# Mutations in an antibody Fv modelled against acyl carrier protein

The target was acyl carrier protein from Burkholderiales.

Target sequence: MTNTIDITETIQATCRELLKLPDLAPGEDFFDRGVSSLTVVELQLRIEEQLSLQVATSKLMAAPSIDGWANAYRDAASAA

Starting Fv, numbered sequentially along each chain: VH: QVQLQESGPGLVKPSQTLSLTCSFSGFSLSSSLTVIGWIRQPSGKGLEWLAHIYLRDIKFYNPSLKSRLTISKDTSKNQVSLKITSVTAADTAVYFCAHISYELYAFDYWGQGTLVTVSS VL: DIQMTQSTSSLSASVGDRVTITCRASQSIFNYLNWYQQKPGKAVKLLIYYASKLQSGVPSRFSGSGSGTDYTLTISSLQQEDFATYFCQQAWIMPWTFGQGTKLEIK

Folding the sequences together gives this model.
């Protein structure tokens, strides 16, 4: 199975675009920037469509940052 | 026209399971962002969010009740159900289902509510 | 959990009055603050979302304002049909929480 999609870059680009936060740092907590829980779920759904991966929403909510999500989706890709 | 309607048992004995159904119409279920939630109100008291479910089967529960709650959907019937196990008198309330708008960040359409009384 | 406080549990006013209802969050909620109207025997109605935006079909006499932790609902000229209980609710992070309600009684 070949995956040409960079997980971290996909998450970073989708977060900055959908949240309209082009300066979002990789370690920054989404909620500290005023992002709502509903928007975070929309992010998850958009990212999972692009990556063809799934991560439990509770895991993503526990580490709500570009870096935290990148780690979670890399873990999911390794288990596939 | 968006419409939601709750149905429930009216009376439930303590320790039993309370089962509620929300029937809805007037909005598309083709969107993964369609969200239906449950809220309750004890007599003369405030509103308490219980749970909500996305059509993609992502579920959220109020942590104070999560061990007793199960939310589920039946997309072929346009229905969402809530179960509350091991009920007590504290579960006596009017139960509402409501649509949650992603664009508004709000419960934008509510059912009329159904009273459930927990009594021996 | 974010506590939502409506310090006034009931208030009385006359038709034509300007009425203000307040709501305080225990921490900043980034304007994810909604107002609802509840009348006995009727479905709950969304009035205001995102602190200040008016829901479709809601009369323009209703307005919302505030930011951070402090929010208000204003009815600029009270009407007979505005007798109801009003709830604020935060939609920033779960669990989503409501104020205890403010009952508006018409003299």
């Amino acid at each position: 199975m070949t995956n040409t999609i960079d997980i971290t870059e996909t998450i970073q680009a989708t977060c900055r675009e959908l949240l309209k936060l082009p300066d979002l740092a990789p370690g920054e907590d989404f909620f500290d920037r005023g992002v709502s829980s509903l928007t975070v779920v929309e992010l998850q759904l958009r990212i999972e469509e692009q990556l063809s991966l799934q991560v439990a929403t509770s895991k993503l909510m526990a580490a709500p940052s570009i870096d935290g999500w990148a780690n979670a989706y890399r873990d999911a890709a390794s288990a596939a | 026209q968006v419409q939601l309607q709750e149905s429930g048992p009216g009376l439930v004995k303590p320790s039993q399971t309370l089962s509620l159904t929300c029937s809805f119409s007037g909005f598309s279920l083709s969107s993964s962002l369609t969200v239906i939630g449950w809220i309750r109100q004890p007599s003369g008291k405030g509103l308490e969010w219980l749970a909500h479910i996305y059509l993609r089967d992502i579920k959220f529960y109020n942590p104070s009740l999560k061990s007793r709650l199960t939310i589920s959907k039946d997309t072929s019937k346009n229905q969402v159900s809530l179960k509350i196990t091991s009920v007590t008198a504290a579960d006596t309330a009017v139960y509402f289902c409501a649509h949650i708008s992603y664009e508004l960040y709000a419960f934008d359409y509510w059912g009329q509510g159904t009273l459930v009384t927990v009594s021996s | 959990d974010i506590q939502m406080t409506q310090s006034t549990s009931s208030l009385s006013a006359s038709v034509g009055d300007r009425v203000t209802i307040t709501c305080r969050a225990s921490q900043s909620i980034f304007n994810y603050l909604n107002w609802y109207q509840q009348k006995p025997g009727k479905a709950v109605k969304l009035l205001i979302y995102y602190a200040s935006k008016l829901q479709s079909g809601v009369p323009s006499r209703f307005s919302g304002s505030g930011s951070g932790t402090d929010y208000t609902l204003t009815i600029s000229s009270l009407q007979q049909e505005d007798f109801a209980t009003y709830f604020c609710q935060q939609a920033w992070i779960m669990p989503w929480t409501f104020g205890q309600g403010t009952k508006l009684e018409i003299k």

All structures and mutational effects were computed, and none was measured in the laboratory.

## Trial 1: light Met94→Leu

Light Met94→Leu, in CDR-L3, was predicted to be helpful and was carried forward. Both residues rested against target Ser37 and hydrogen-bonded to it through their own backbone. The less flexible leucine may have suited the site better, but the unchanged contacts did not explain the gain.

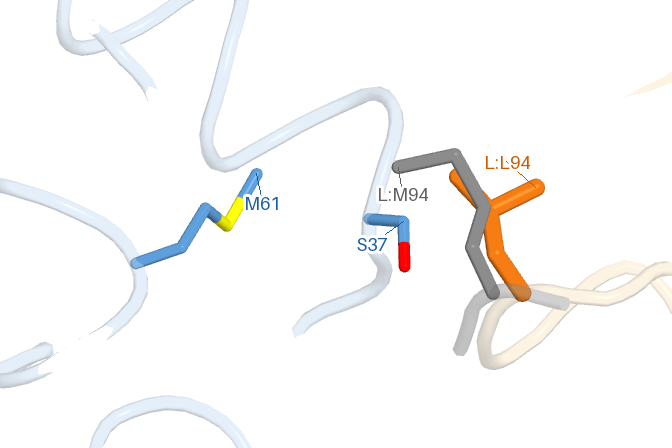
Light Met94→Leu is shown with the old side chain in gray, the new one in orange, and target Ser37 and Met61 in blue. In every panel, a dashed line is a polar contact in that particular model; the text counts only contacts that most of the models share.

## Trial 2: light Phe30→Leu

Predicted binding was greatly reduced by light Phe30→Leu in CDR-L1, and the parent sequence was retained. Phenylalanine had lain against Gly34 in a target loop, whereas the leucine variant could not be placed reliably on the target. Glycine leaves its backbone exposed, and a flat ring probably covered that surface better than a branched side chain could.

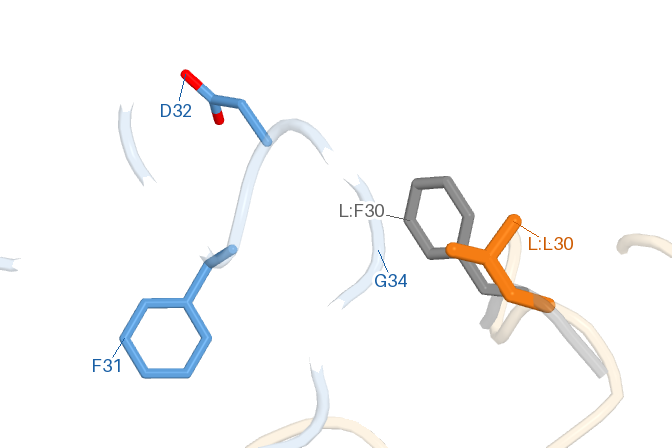
Light Phe30→Leu is shown with target Phe31, Asp32 and Gly34.

## Trial 3: heavy Tyr54→Leu

Heavy Tyr54→Leu, in CDR-H2, was computed to be unfavorable and was dropped. Tyrosine had packed against Val41 on a target helix, which the shorter leucine only grazed. A hydrogen bond appeared between heavy Tyr105 and target Thr39, but apparently did not make up for the lost packing.

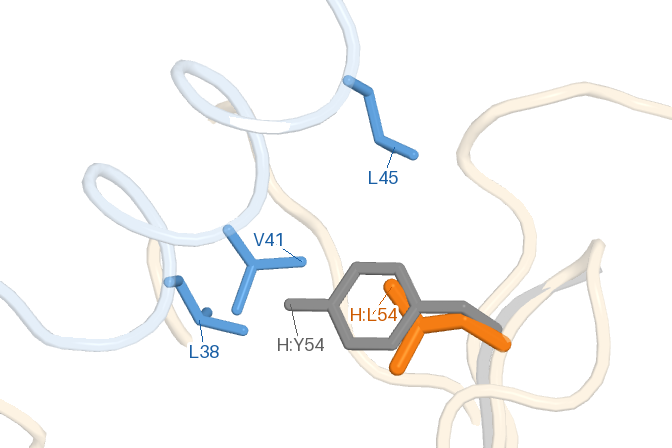
Heavy Tyr54→Leu is shown with target Leu38, Val41 and Leu45.

## Trial 4: light Trp92→Gln

Light Trp92→Gln, in CDR-L3, left predicted binding essentially unchanged and was not adopted. Glutamine gave up the ring's packing against target Phe31 and Ser36, but kept hydrogen bonds to the target backbone at Val35 and Ser37 and added one at Phe31. Heavy Tyr102 also gained a bond to the backbone of target Leu38. Polar contacts thus seemed to offset the missing ring.

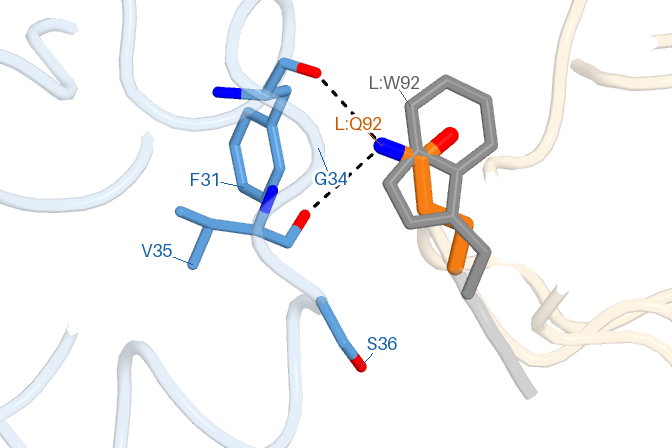
Light Trp92→Gln is shown with target Phe31, Gly34, Val35 and Ser36.

## Trial 5: light Trp92→Asn

Light Trp92→Asn was predicted to be very harmful, so tryptophan stayed. No dependable model of the complex emerged. Asparagine carries the same amide as glutamine on a chain one carbon shorter, and may have been unable to reach the backbone of target Val35 while also lacking tryptophan's packing surface.

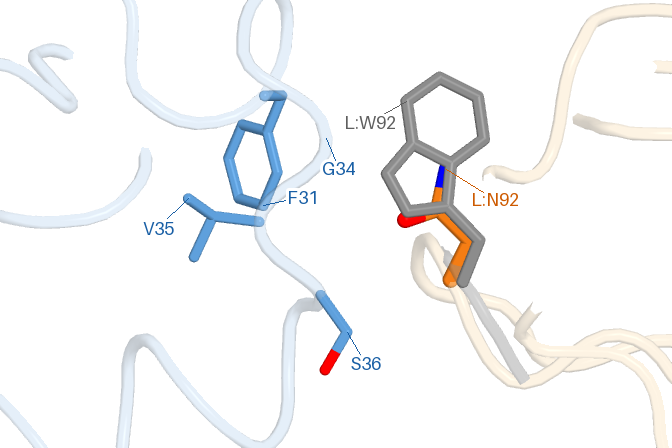
Light Trp92→Asn is shown with target Phe31, Gly34, Val35 and Ser36.

## Trial 6: heavy Ser101→Tyr

In CDR-H3, heavy Ser101→Tyr was computed to be strongly unfavorable and was discarded. Serine had made only glancing contact with target Leu38, and the variant's position on the target was uncertain. The much larger ring may have disturbed the CDR loop, although no contacts were available to confirm this.

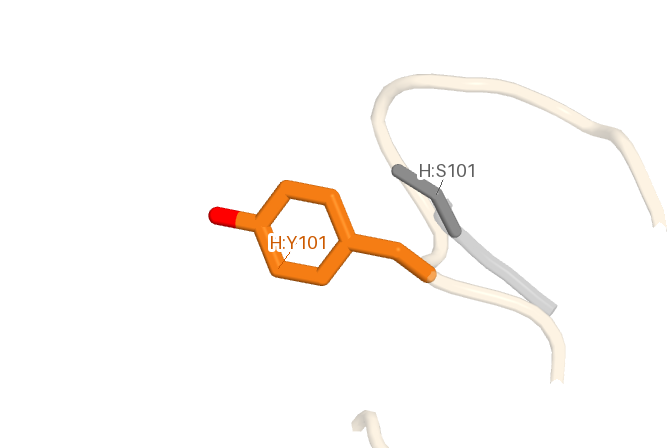
Heavy Ser101→Tyr is shown with no target residue near enough to be drawn.

## Trial 7: heavy Ile100→Phe + light Phe30→Leu

Heavy Ile100→Phe + light Phe30→Leu sharply reduced predicted binding, and neither was kept. In the parent sequence, heavy Ile100 of CDR-H3 met target Leu38 and light Phe30 covered target Gly34; the variant had no reliable binding orientation. Because the light mutation had done similar damage alone, the effect of heavy Phe100 remained unknown.

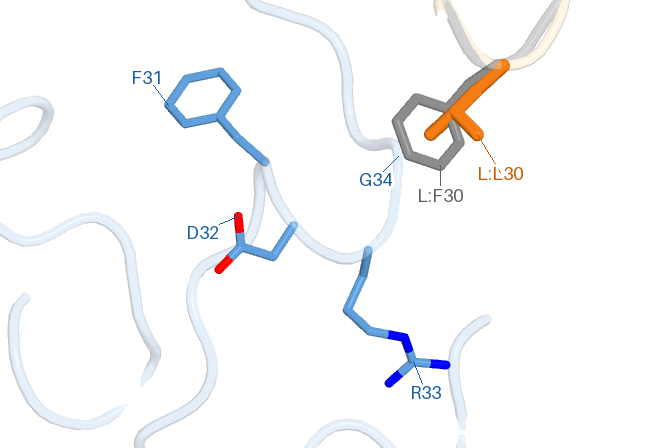
Light Phe30→Leu is overlaid on the parent pose, with target Phe31, Asp32, Arg33 and Gly34.

## Trial 8: heavy Arg56→Val + heavy Tyr105→Phe

Predicted binding was improved by heavy Arg56→Val + heavy Tyr105→Phe, and both entered the parent sequence. In CDR-H2, valine preserved arginine's packing against target Leu45 but lost its salt bridge to target Glu48. In CDR-H3, tyrosine had only brushed target Ser36, Leu38 and Thr39, whereas phenylalanine settled against Ser36 and Leu38. Less polar side chains plausibly suited these leucine-bearing surfaces, but neither mutation was tested alone.

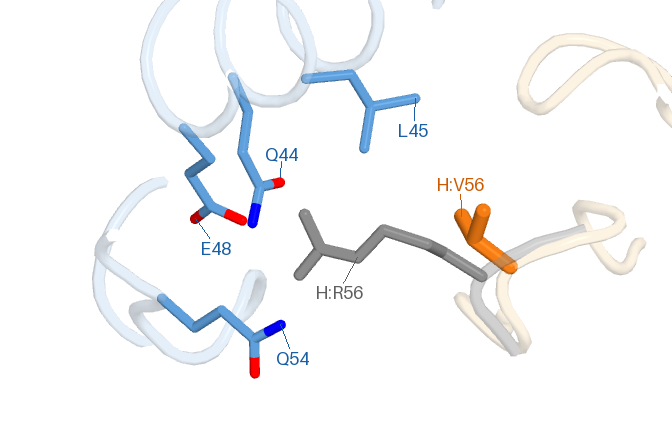
Heavy Arg56→Val is shown with target Gln44, Leu45, Glu48 and Gln54.

## Trial 9: heavy Tyr102→Trp + light Ile93→Leu

Heavy Tyr102→Trp + light Ile93→Leu was predicted to be highly harmful and was set aside. The CDR-H3 tyrosine had lain against target Glu42, and the CDR-L3 isoleucine against target Phe31. The new complex could not be modelled with confidence. The larger ring, the shifted branch point or both could have spoiled the fit.

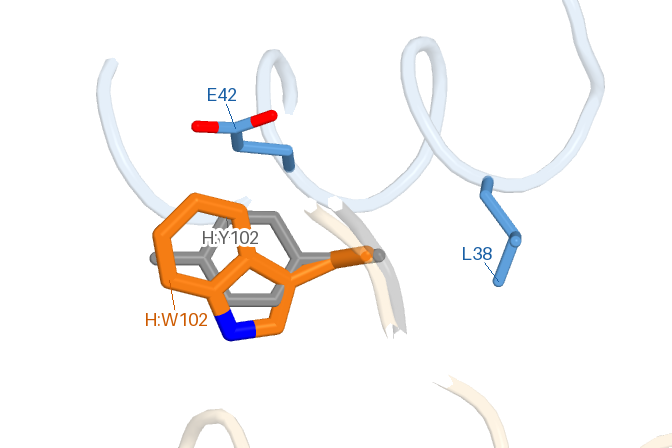
Heavy Tyr102→Trp is overlaid on the parent pose, with target Leu38 and Glu42.

## Trial 10: light Phe30→Tyr

Light Phe30→Tyr was computed to be unfavorable, and phenylalanine was retained. Both rings covered target Gly34, so the contacts did not account for the loss. The added hydroxyl may have been costly to accommodate without a hydrogen-bonding partner.

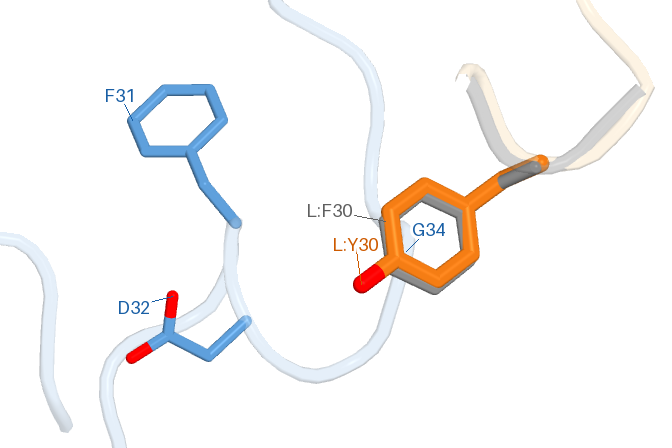
Light Phe30→Tyr is shown with target Phe31, Asp32 and Gly34.

## Trial 11: heavy Val56→Gln + light Phe30→Leu

With heavy Val56→Gln + light Phe30→Leu, predicted binding was greatly reduced, and the pair was rejected. The original residues had contacted target Leu45 and Gly34, respectively, and the variant found no well-defined placement. Light Leu30 could have been sufficient cause, so little could be inferred about glutamine at heavy position 56.

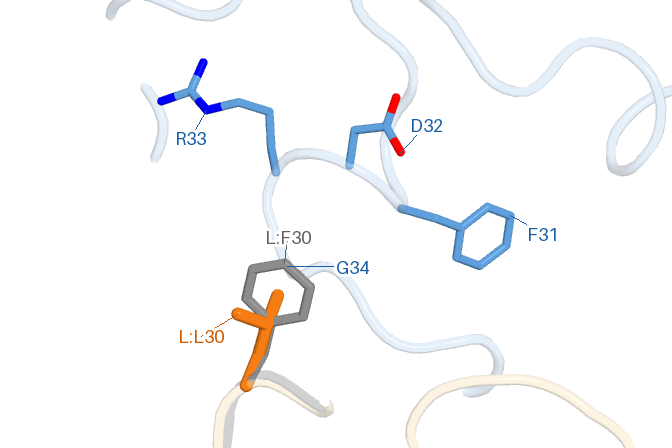
Light Phe30→Leu is superimposed on the parent pose, with target Phe31, Asp32, Arg33 and Gly34.

## Trial 12: light Phe30→Arg

Light Phe30→Arg was predicted to be very harmful and was not kept. The ring over target Gly34 was removed, and no trustworthy complex was obtained. Although target Asp32 lay nearby, a flexible, positively charged side chain appeared to be a poor substitute for a flat, nonpolar one.

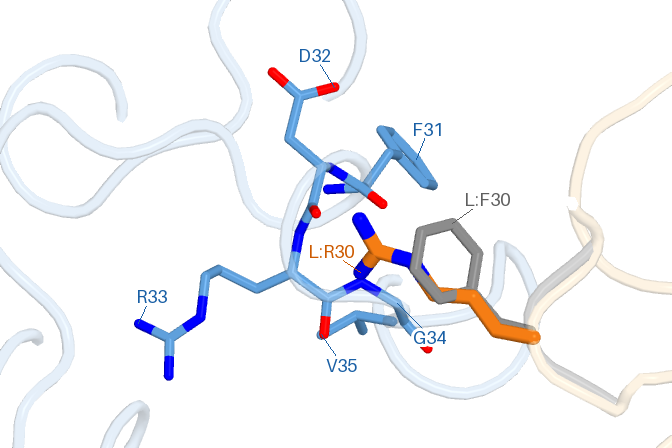
Light Phe30→Arg is overlaid on the parent pose, with target residues Phe31 through Val35.

## Trial 13: light Trp92→His

Light Trp92→His was predicted to be harmless, but offered no clear gain and was not adopted. Like glutamine, histidine lost the packing against target Phe31 and Ser36 while hydrogen-bonding to the target backbone at Phe31, Val35 and Ser37. Elsewhere, heavy Tyr102 met target Leu38, light Tyr32 met target Val35, and the light Ala91 backbone bonded to target Ser36. These gains probably balanced the loss.

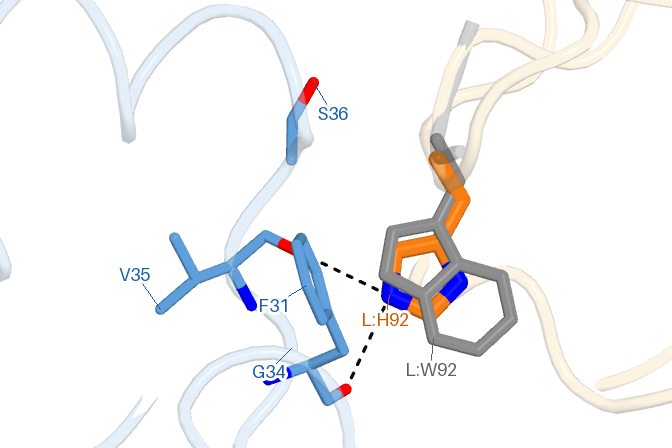
Light Trp92→His is shown with target Phe31, Gly34, Val35 and Ser36.

## Trial 14: heavy Ile58→His

Heavy Ile58→His, in CDR-H2, was computed to be strongly unfavorable, leaving the parent sequence in place. Isoleucine had packed against Thr57 on a target helix, while the histidine variant could not be positioned with confidence. A polar, planar ring may have fitted poorly where a branched hydrocarbon had sat.

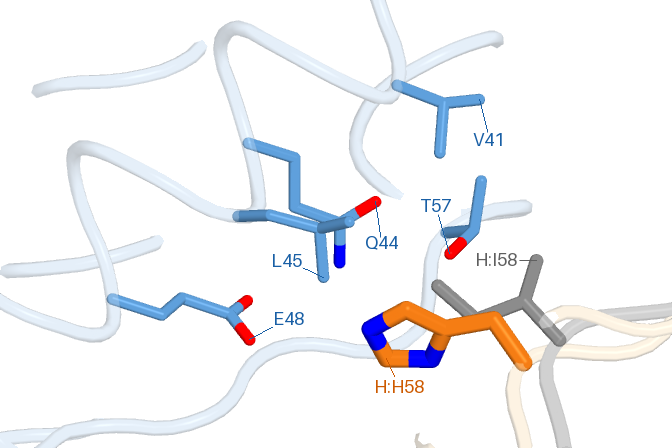
Heavy Ile58→His is shown with target Val41, Gln44, Leu45, Glu48 and Thr57.

## Trial 15: heavy Tyr102→His

Heavy Tyr102→His improved predicted binding and was carried forward. Tyrosine had leaned on target Glu42, whereas histidine packed against target Leu38, about one helical turn away. The smaller ring may have fitted more comfortably there. Tyrosine had also reached Leu38 in some earlier models, however, so that contact was at most a partial explanation.

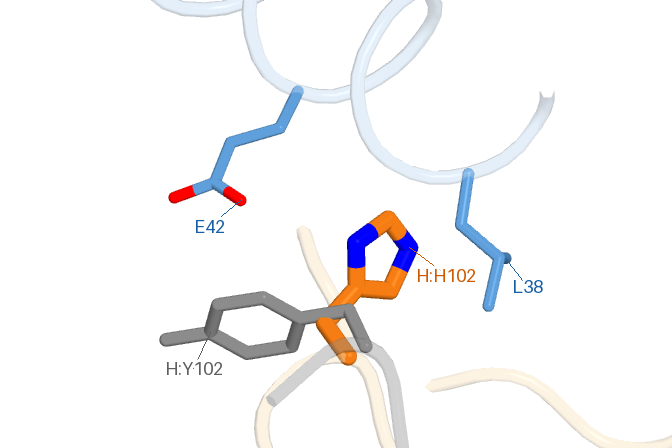
Heavy Tyr102→His is shown with target Leu38 and Glu42.

## Trial 16: light Trp96→Phe

In CDR-L3, light Trp96→Phe was predicted to be highly harmful and was discarded. Phenylalanine still contacted target Leu38, but heavy Ile58 lost its packing against target Leu45, as did light Trp92 against target Phe31 and Ser36. These changes across both chains suggested that the larger tryptophan helped set the target's orientation.

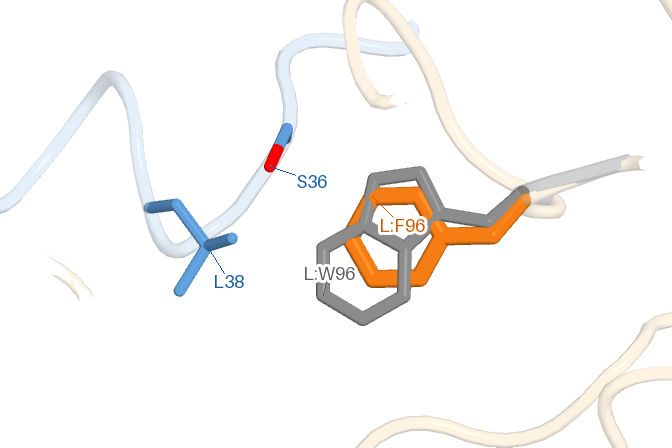
Light Trp96→Phe is shown with target Ser36 and Leu38, with the parent binder overlaid on the new pose.

## Trial 17: heavy Ile58→Gly

Predicted binding was greatly reduced by heavy Ile58→Gly, so isoleucine stayed. In the parent sequence it spanned target Leu45 and Thr57, and without it no convincing complex was modelled. Glycine removed the nonpolar side chain and may also have loosened CDR-H2.

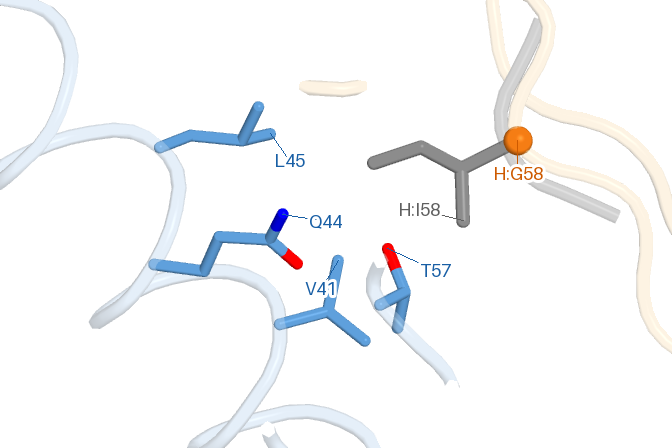
Heavy Ile58→Gly is overlaid on the parent pose, with target Val41, Gln44, Leu45 and Thr57.

## Trial 18: light Lys53→Ser + light Trp92→Leu

Light Lys53→Ser + light Trp92→Leu was computed to be strongly unfavorable and was rejected. Neither residue at light position 53, in CDR-L2, contacted the target consistently. Light Leu92 kept backbone bonding to target Ser37, but packed against target Gly34 instead of Phe31 and Ser36 and lost the hydrogen bond to Val35. New contacts of heavy Phe105 with target Ser36 and light Phe30 with target Arg33 did not compensate. The leucine, whose side chain cannot hydrogen-bond, was the likelier cause, though it was not tested alone.

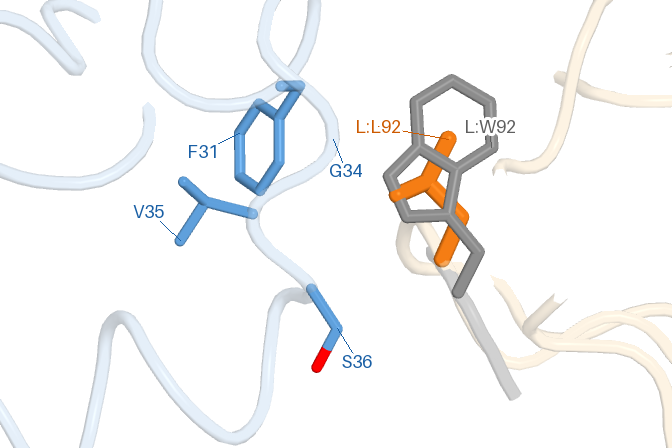
Light Trp92→Leu is shown with target Phe31, Gly34, Val35 and Ser36.

## The final design and what the predictions favored

The best design carried heavy Arg56→Val + heavy Tyr102→His + heavy Tyr105→Phe + light Met94→Leu. Its predicted binding was greatly improved over the start, and its interface was modelled with confidence.

Final sequence: VH: QVQLQESGPGLVKPSQTLSLTCSFSGFSLSSSLTVIGWIRQPSGKGLEWLAHIYLVDIKFYNPSLKSRLTISKDTSKNQVSLKITSVTAADTAVYFCAHISHELFAFDYWGQGTLVTVSS VL: DIQMTQSTSSLSASVGDRVTITCRASQSIFNYLNWYQQKPGKAVKLLIYYASKLQSGVPSRFSGSGSGTDYTLTISSLQQEDFATYFCQQAWILPWTFGQGTKLEIK

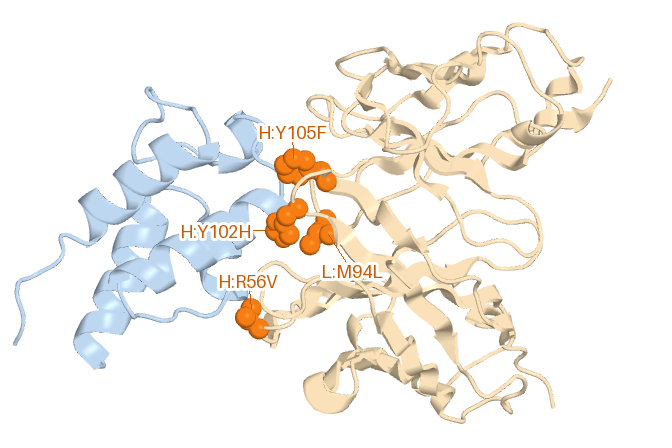
The final complex is shown with the target in pale blue, the binder in pale orange, and side chains that differ from the start as orange spheres.

The predictions favored largely nonpolar coverage of the target's helical surface. Target Leu38 was surrounded by heavy Ile100, His102 and Phe105 and light Trp96, with histidine preferred to tyrosine at heavy 102 and tryptophan to phenylalanine at light 96. Heavy Tyr54 and Phe60 supplied aromatic rings for target Val41, with Phe60 also reaching target Thr57 and Met61, while the branched heavy Val56 and Ile58 covered target Leu45. The salt bridge to target Glu48 was dispensable, at least alongside heavy Phe105.

Around the target loop, the models favored phenylalanine at light 30 over target Gly34, and leucine at light 94 beside target Ser37. Light 92 appeared to need a side chain able to reach and hydrogen-bond to the target Val35 backbone, with tryptophan, glutamine and histidine serving about equally. The predictions argued against replacing light Phe30, shrinking heavy Tyr54 or light Trp96, placing histidine or glycine at heavy 58, putting a bulky ring at heavy 101, and using asparagine, or probably leucine, at light 92.